Side-chain changes in a nanobody modelled against ribosomal silencing factor RsfS

The starting design is a 121-residue nanobody (VHH) that sits across several strands of RsfS and a neighbouring loop. All structures here are predicted, and every outcome comes from a computed assessment of the interface that no experiment has checked. Residues are numbered sequentially along each chain, without an antibody numbering scheme.

RsfS target: MIEQALIESRNWAEVAFDAADDMQASNIVLLDVQEACEFADYFVILTADSSRQLRALVEDIEEQMSAVGAHLHHVEGTHNSGWILMDYGGVIVHMMGPDERDYYGLENVWPEARRIRIIP

Starting nanobody: QVQLVESGGGLVQPGGSLRLSCAASGITSDLNFPGWYRQAPGKQRELVARSTNDDNTKYADSVKGRFTISRDNDKSTVYLQMNSLKPEDTAVYYCNIVVLDPDGPGIQYSWGQGTQVTVSS

A model of the two together, with the target as the first chain:
């Protein structure tokens, strides 16, 4: 059961990653945090350059994730904060503006985390 | 700033039960993830249980089926029910919380001071 849930989380992370790429987000990272932060299995971190792109990313990612059975539990943040989080349990999607991406350096916060996929 | 205070530790015989409590204050985001860790003498701190906002609660293999993490959001309190205790469970137990607050300070990692659990043979 735990192994099946982990396999599902990986599939969900891949779906979110691919959706971000299709919507031409930049600096997309799939980060394995299972051994690092321990409250999720994967982070998908991306940069959005405008409020319009951000809104489109939120809508498309939710549509794609819902289609594969990933349930959205919570959303935090707004475009004014420059950091929006979509919590799917085992996968957390982080959408940041460029300044916030550089400031928080989220992919470097946990040294044990492993970068699985990267699109600059 | 998030502050955590653990309680409920003590001395118990093998096979006994304890319920640990972690009272939290200063949480500013609904996106928060409480957990329990433990550290036995001479060993590294290890995860015992981590709660999430879904059914994907994580437990160390050594405690599965015996320990249960839960929370009471009205009281801002996290619990660890420990049943069928073994001498190997002897450790200091620490409450931890991760808070993701994009409208505030960002990422906060907070730890309690710990509560001792001793299971005597």
């Amino acid at each position: 059961m735990i192994e099946q849930a982990l396999i599902e989380s990986r599939n969900w992370a891949e779906v979110a990653f691919d959706a971000a790429d299709d919507m031409q987000a930049s600096n997309i990272v799939l980060l394995d945090v299972q051994e690092a932060c321990e409250f999720a299995d994967y982070f998908v971190i991306l940069t959005a350059d405008s409020s319009r792109q951000l809104r489109a990313l939120v809508e498309d990612i939710e549509e794609q994730m819902s289609a594969v059975g990933a349930h959205l539990h919570h959303v935090e943040g707004t475009h004014n904060s420059g950091w929006i989080l979509m919590d799917y349990g085992g996968v957390i999607v982080h959408m940041m503006g460029p300044d916030e991406r550089d400031y928080y350096g989220l992919e470097n916060v946990w040294p044990e985390a492993r970068r699985i996929r990267i699109i600059p | 700033q998030v502050q955590l205070v653990e309680s409920g530790g003590g001395l118990v015989q093998p096979g006994g039960s304890l319920r640990l409590s972690c009272a939290a204050s200063g949480i500013t985001s609904d996106l928060n993830f409480p957990g329990w860790y433990r550290q036995a003498p001479g060993k590294q701190r290890e995860l015992v249980a981590r709660s999430t906002n879904d059914d994907n609660t994580k437990y160390a293999d050594s405690v599965k089926g015996r320990f249960t993490i839960s929370r009471d959001n009205d009281k801002s309190t996290v619990y660890l029910q420990m049943n069928s205790l073994k001498p190997e469970d002897t450790a200091v137990y620490y409450c931890n919380i991760v808070v993701l607050d994009p409208d505030g300070p960002g990422i906060q990692y907070s730890w309690g001071q710990g509560t001792q659990v001793t299971v005597s043979s």

On the target loop, F39 is surrounded by binder residues F33 (CDR1), R50 and T52 (CDR2), and V98 and L100 (CDR3). Beside it, target E38 hydrogen-bonds to the binder's framework Y37, and target D41 pairs with binder K58. On the strands, CDR1 covers target H74, E76, L85 and D87, while CDR3 reaches target W83 and the more distant L106 and W110. Each variant makes one change to the running best, initially this design.

F33K, in CDR1, is predicted to destabilize the complex. The phenylalanine rests against target F39 and I92, whereas with lysine the nanobody cannot be placed reliably. A charged side chain plausibly suits these nonpolar neighbours poorly. The starting design is kept.

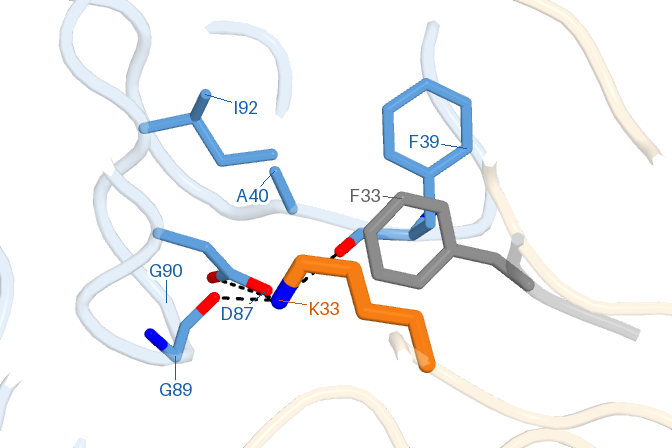
F33K near target F39, D87 and I92, with the old side chain in gray, the new one in orange and target residues in blue. These views use one predicted model apiece and draw its polar contacts as dashes; the text follows the consensus of the predictions, so the two can differ.

R50Y, in CDR2, is inferior by the score and is not adopted. The arginine lies along target E38 and F39, where it offers both a long aliphatic stem and a positive charge near an acid. Tyrosine is stiffer and neutral, which may matter, but its complex is too uncertain for contacts to be read.

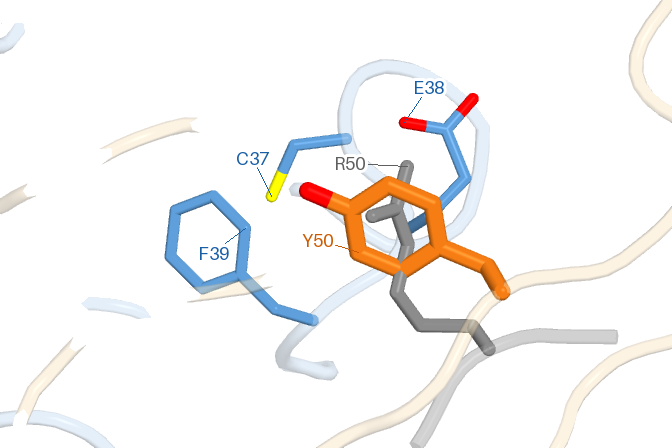
R50Y with target C37, E38 and F39.

With D30T in CDR1, predicted affinity rises. The aspartate only leans on target H74, while threonine hydrogen-bonds to both H74 and E76. Binder S29 also bonds to target E76, and CDR3 gains contacts with target Y104 and W110. Trading a negative charge for a hydroxyl probably helps near the acidic E76. This variant becomes the running best.

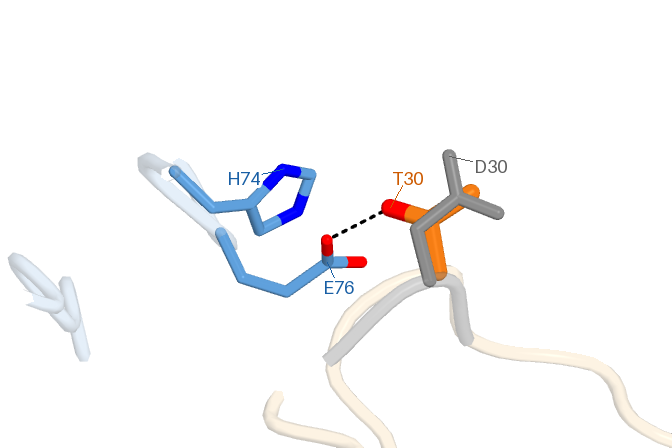
D30T with target H74 and E76.

L100I, in CDR3, is predicted to destabilize the complex severely and is set aside. Leucine touches target F39 and L85, but its isomer yields no dependable arrangement of the two proteins. Both are hydrophobic, so the likely difference is shape, as isoleucine branches closer to the backbone.

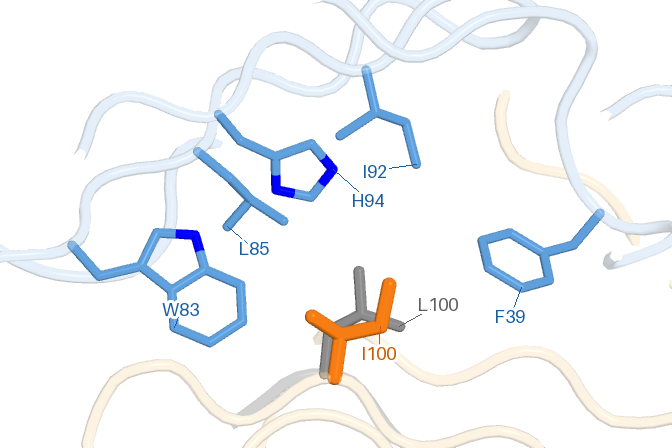
L100I with target F39, W83, L85, I92 and H94.

Predicted affinity falls with F33Y, leaving the running best unchanged. Tyrosine adds just a hydroxyl to the ring that meets target F39 and I92, yet the model no longer settles on a binding mode. The site may not accommodate the polar group or the extra length.

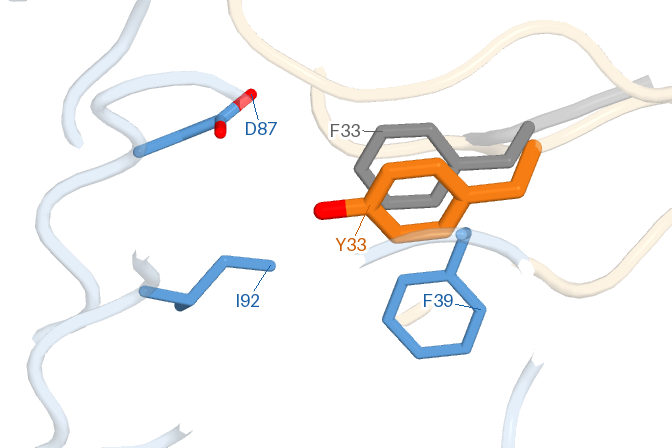
F33Y, laid onto the earlier design's pose, with target F39, D87 and I92.

L31Y, in CDR1, is far superior by the score. Tyrosine keeps the leucine's contacts with target H74, E76, L85 and D87 and adds a hydrogen bond to D87. A broad ring with a polar tip seems well matched to this mixed patch of strand. Elsewhere, binder R50 gains a bond to the backbone of target C37, while the K58 salt bridge to target D41 and the recent bonds to target E76 (from S29) and Y104 are lost. The running best is now D30T+L31Y.

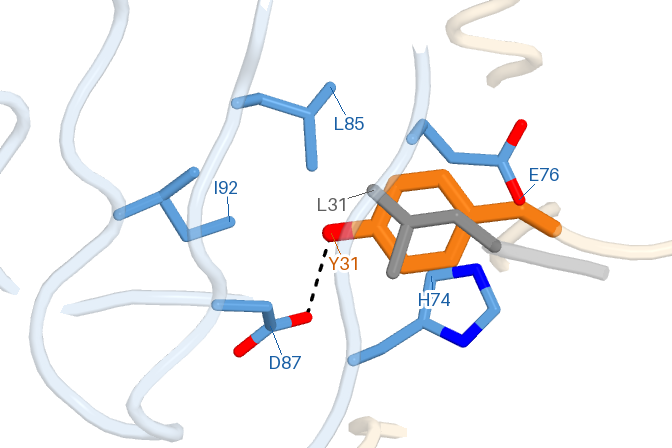
L31Y with target H74, E76, L85, D87 and I92.

T52R, in CDR2, is predicted to stabilize the complex. Threonine reaches only target F39; arginine keeps that contact, extends over A40 and forms a salt bridge with D41. It probably gains by giving this acid a positive partner again. The change is carried forward, making D30T+L31Y+T52R the running best.

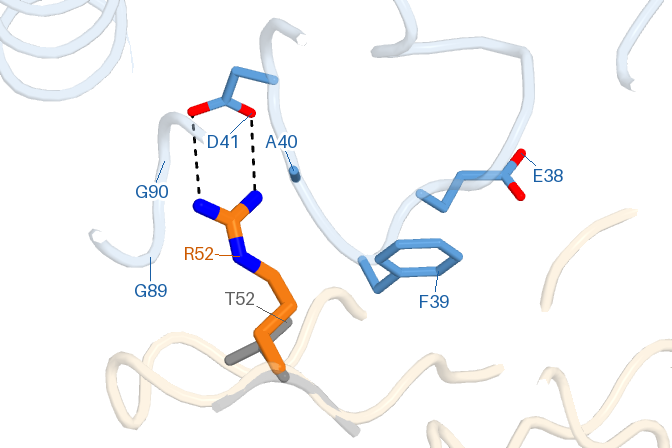
T52R with target F39, A40 and D41.

On this new background, F33K scores as inferior and is dropped. This time the lysine can be placed: it touches target F39, as the phenylalanine does, and forms a salt bridge with D87. CDR3 gains contacts too, though binder R50 loses its bond to target C37. The new ion pair apparently does not repay the loss of a nonpolar side chain beside F39.

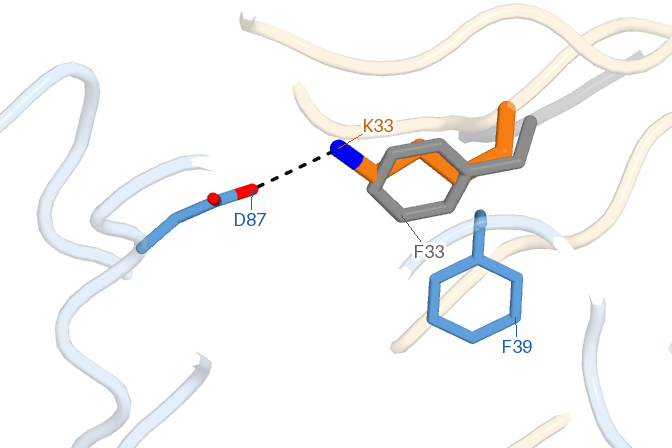
F33K with target F39 and D87.

D103P, in CDR3, leaves predicted affinity essentially unchanged. The aspartate touches target G77 and sits near the like charge of E76. Proline removes that charge, contacts target S81 and makes a backbone hydrogen bond to Y104, but binder L100 and P102 lose their contacts with target W83 and G77, respectively. Gains and losses may cancel, and the running best keeps D103.

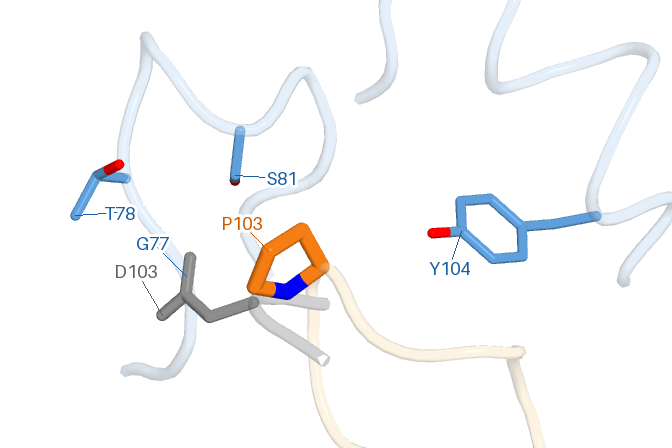
D103P with target G77, T78, S81 and Y104.

F33E brings a steep fall in predicted affinity and is rejected. The phenylalanine's contact with target F39 gives way to a complex that cannot be modelled with confidence. Glutamate would put a negative charge beside that ring and near target E38 and D87, plausibly adding repulsion to the loss of hydrophobic surface.

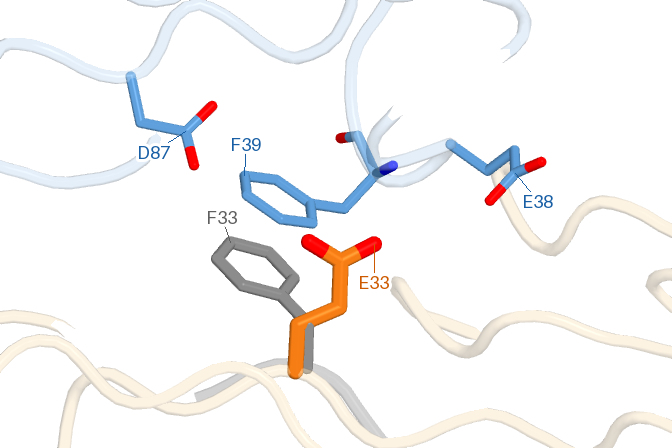
F33E, laid onto the earlier design's pose, with target E38, F39 and D87.

R52M is inferior by the score, so arginine stays. Methionine still touches target F39 but gives up the A40 contact and the salt bridge to D41. A long, flexible side chain without the charge appears to be insufficient here.

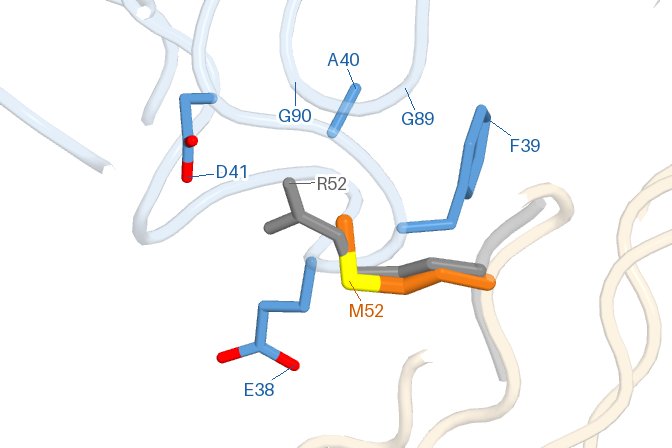
R52M with target F39, A40 and D41.

Y31R is predicted to weaken the complex greatly, and tyrosine is retained. Arginine touches target H74 and L85, hydrogen-bonds to H74 and forms a salt bridge with D87, but lacks the tyrosine's contact with E76. These contacts alone hardly explain so large a drop. The flat, rigid ring may fill the patch in a way that a flexible cation cannot.

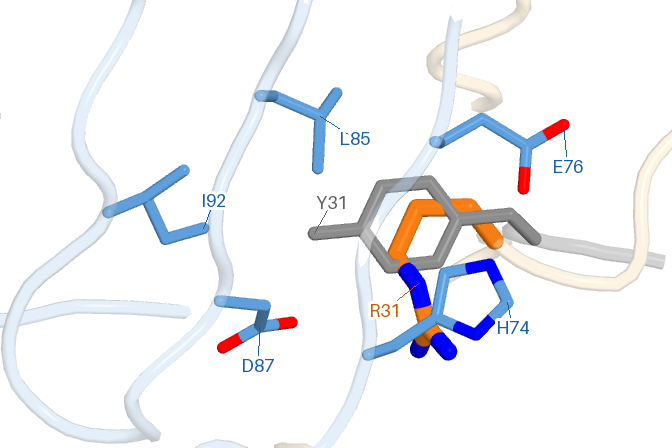
Y31R with target H74, E76, L85 and D87.

For G106S, in CDR3, predicted affinity falls and the change is not kept. Glycine only grazes target W83 and Y104, whereas serine rests on Y104, and binder D103 loses its contact with target G77. The cause is unclear, though the loop may rely on glycine's backbone freedom.

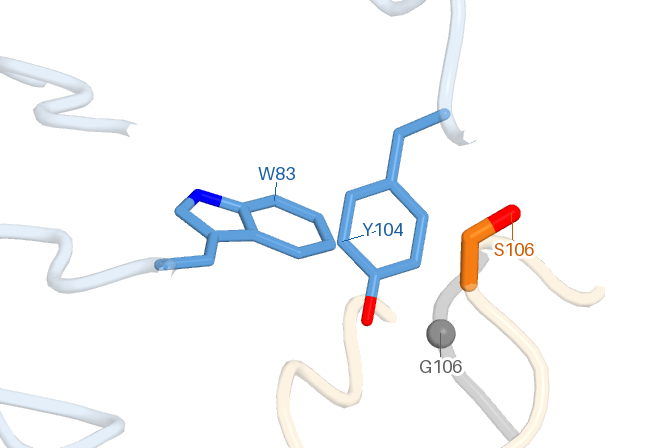
G106S with target W83 and Y104.

L100D is predicted to destabilize the complex and is discarded. In the running best, leucine nestles against target F39, W83 and L85. Aspartate makes only glancing contact with these and with E76 and H94, and binder I107 comes away from target W83. A short, charged side chain probably leaves this hydrophobic site poorly filled.

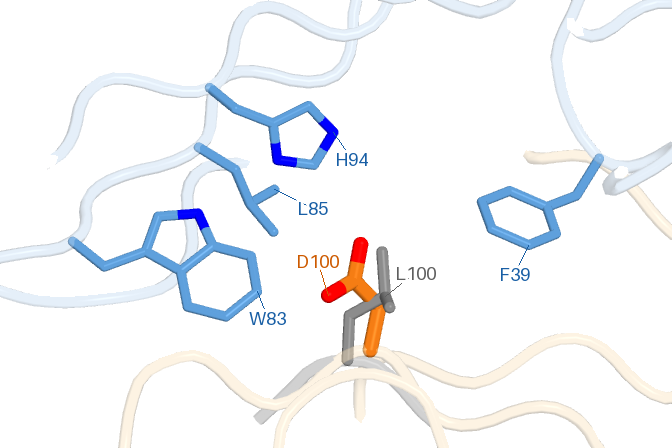
L100D with target F39, W83, L85 and H94.

The score places F33Q below the running best, which stands. Glutamine still touches target F39, so a lost partner at this position is not the explanation, although binder D103 does leave target G77. As with the other polar replacements, the character of the surface presented to F39 seems to matter.

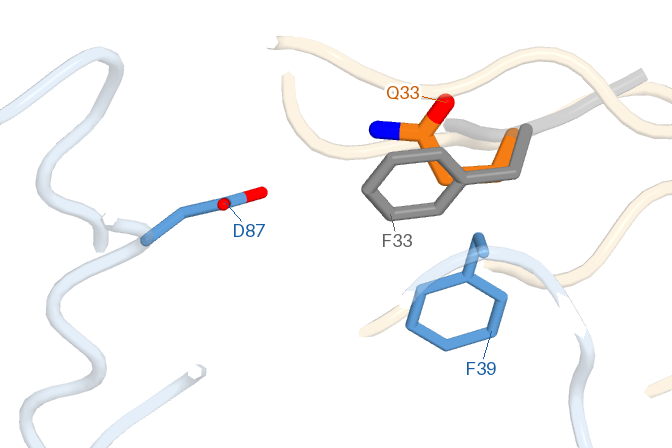
F33Q with target F39 and D87.

With L100S, predicted affinity falls sharply, and leucine remains. Serine loses target F39 and merely brushes E76, W83 and L85. Taken with the aspartate and isoleucine results, this suggests that the site needs both the nonpolar bulk and the particular shape of leucine.

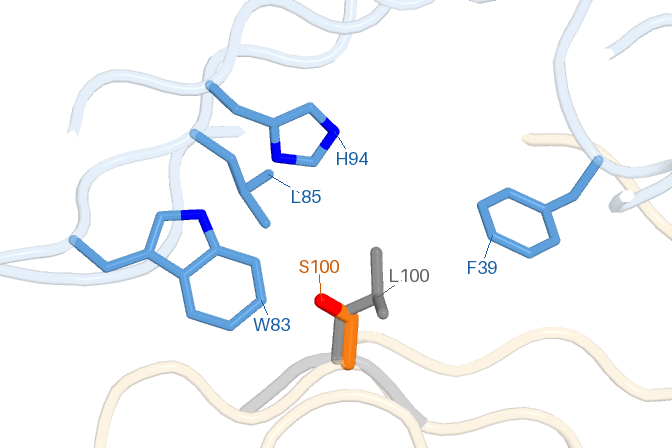
L100S with target F39, W83, L85 and H94.

F33L is about level by the score and does not displace the running best. Leucine takes over the contact with target F39. Around it, binder T30 and the Y31 backbone gain hydrogen bonds to target E76, and binder R50 trades its bond to target C37 for a salt bridge with E38, while binder K58 releases target Q34. Position 33 therefore seems to need a nonpolar side chain, though not necessarily an aromatic one.

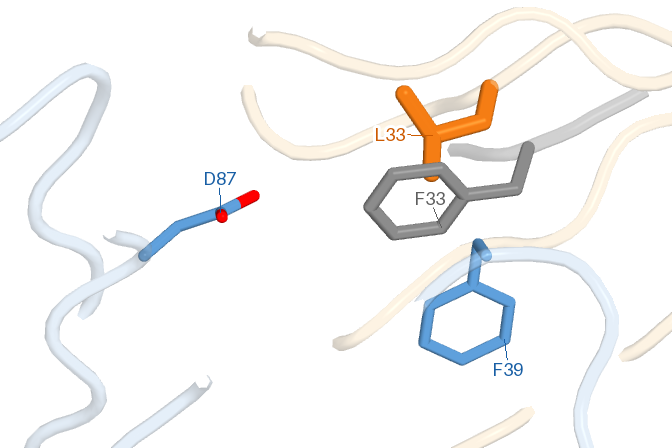
F33L with target F39 and D87.

R52V lowers predicted affinity and is not carried forward. Valine touches target F39 but neither A40 nor D41, and binder D54 loses its contact with target G89. Like threonine and methionine, it cannot form the salt bridge, which supports that ion pair as the source of arginine's advantage.

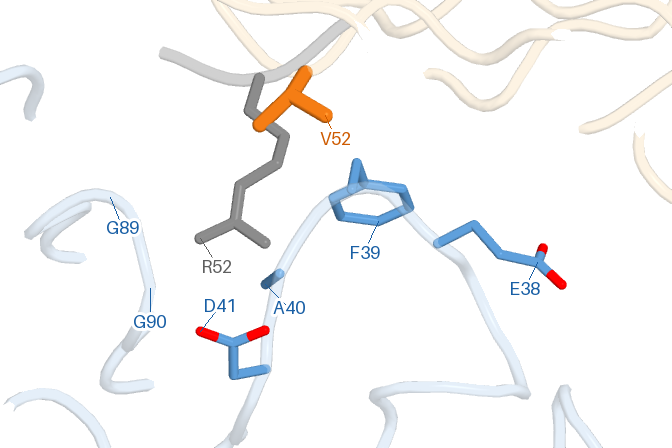
R52V with target F39, A40 and D41.

The best design overall is D30T+L31Y+T52R, which is far superior to the start by the score and has a confidently predicted interface.

Final nanobody: QVQLVESGGGLVQPGGSLRLSCAASGITSTYNFPGWYRQAPGKQRELVARSRNDDNTKYADSVKGRFTISRDNDKSTVYLQMNSLKPEDTAVYYCNIVVLDPDGPGIQYSWGQGTQVTVSS

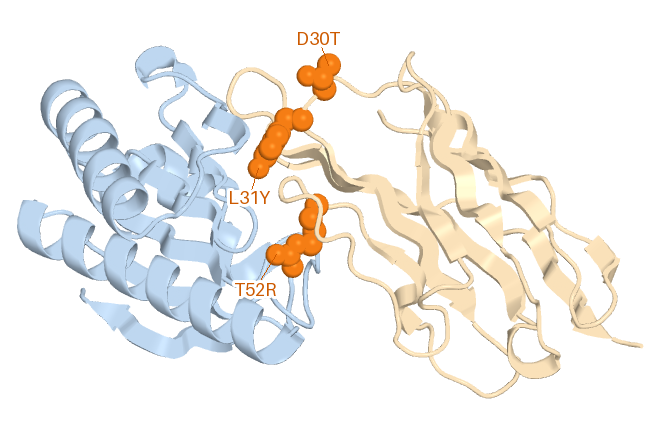
The whole final complex, with the target in pale blue, the binder in pale orange and the side chains that differ from the start as orange spheres.

Against RsfS, the predictions favor a hydrophobic core around target F39, W83 and L85, bordered by polar groups matched to the nearby acids. At binder position 100 they favor leucine, and at position 33 phenylalanine or leucine. Tyrosine at 31 covers the strand patch and hydrogen-bonds to target D87, arginine at 52 reaches target D41, and arginine at 50 lies along target E38 and F39. Threonine is preferred to aspartate at 30, although its hydrogen bonds are not evident in the final model. Glycine is preferred to serine at 106, while 103 accepts aspartate or proline.

The predictions disfavor polar or charged side chains at 33 and 100, isoleucine at 100, tyrosine at 50 and the uncharged residues tried at 52. They also caution against trading a well-seated ring for a salt bridge, since pairing target D87 with lysine at 33 or arginine at 31 comes with lower predicted affinity.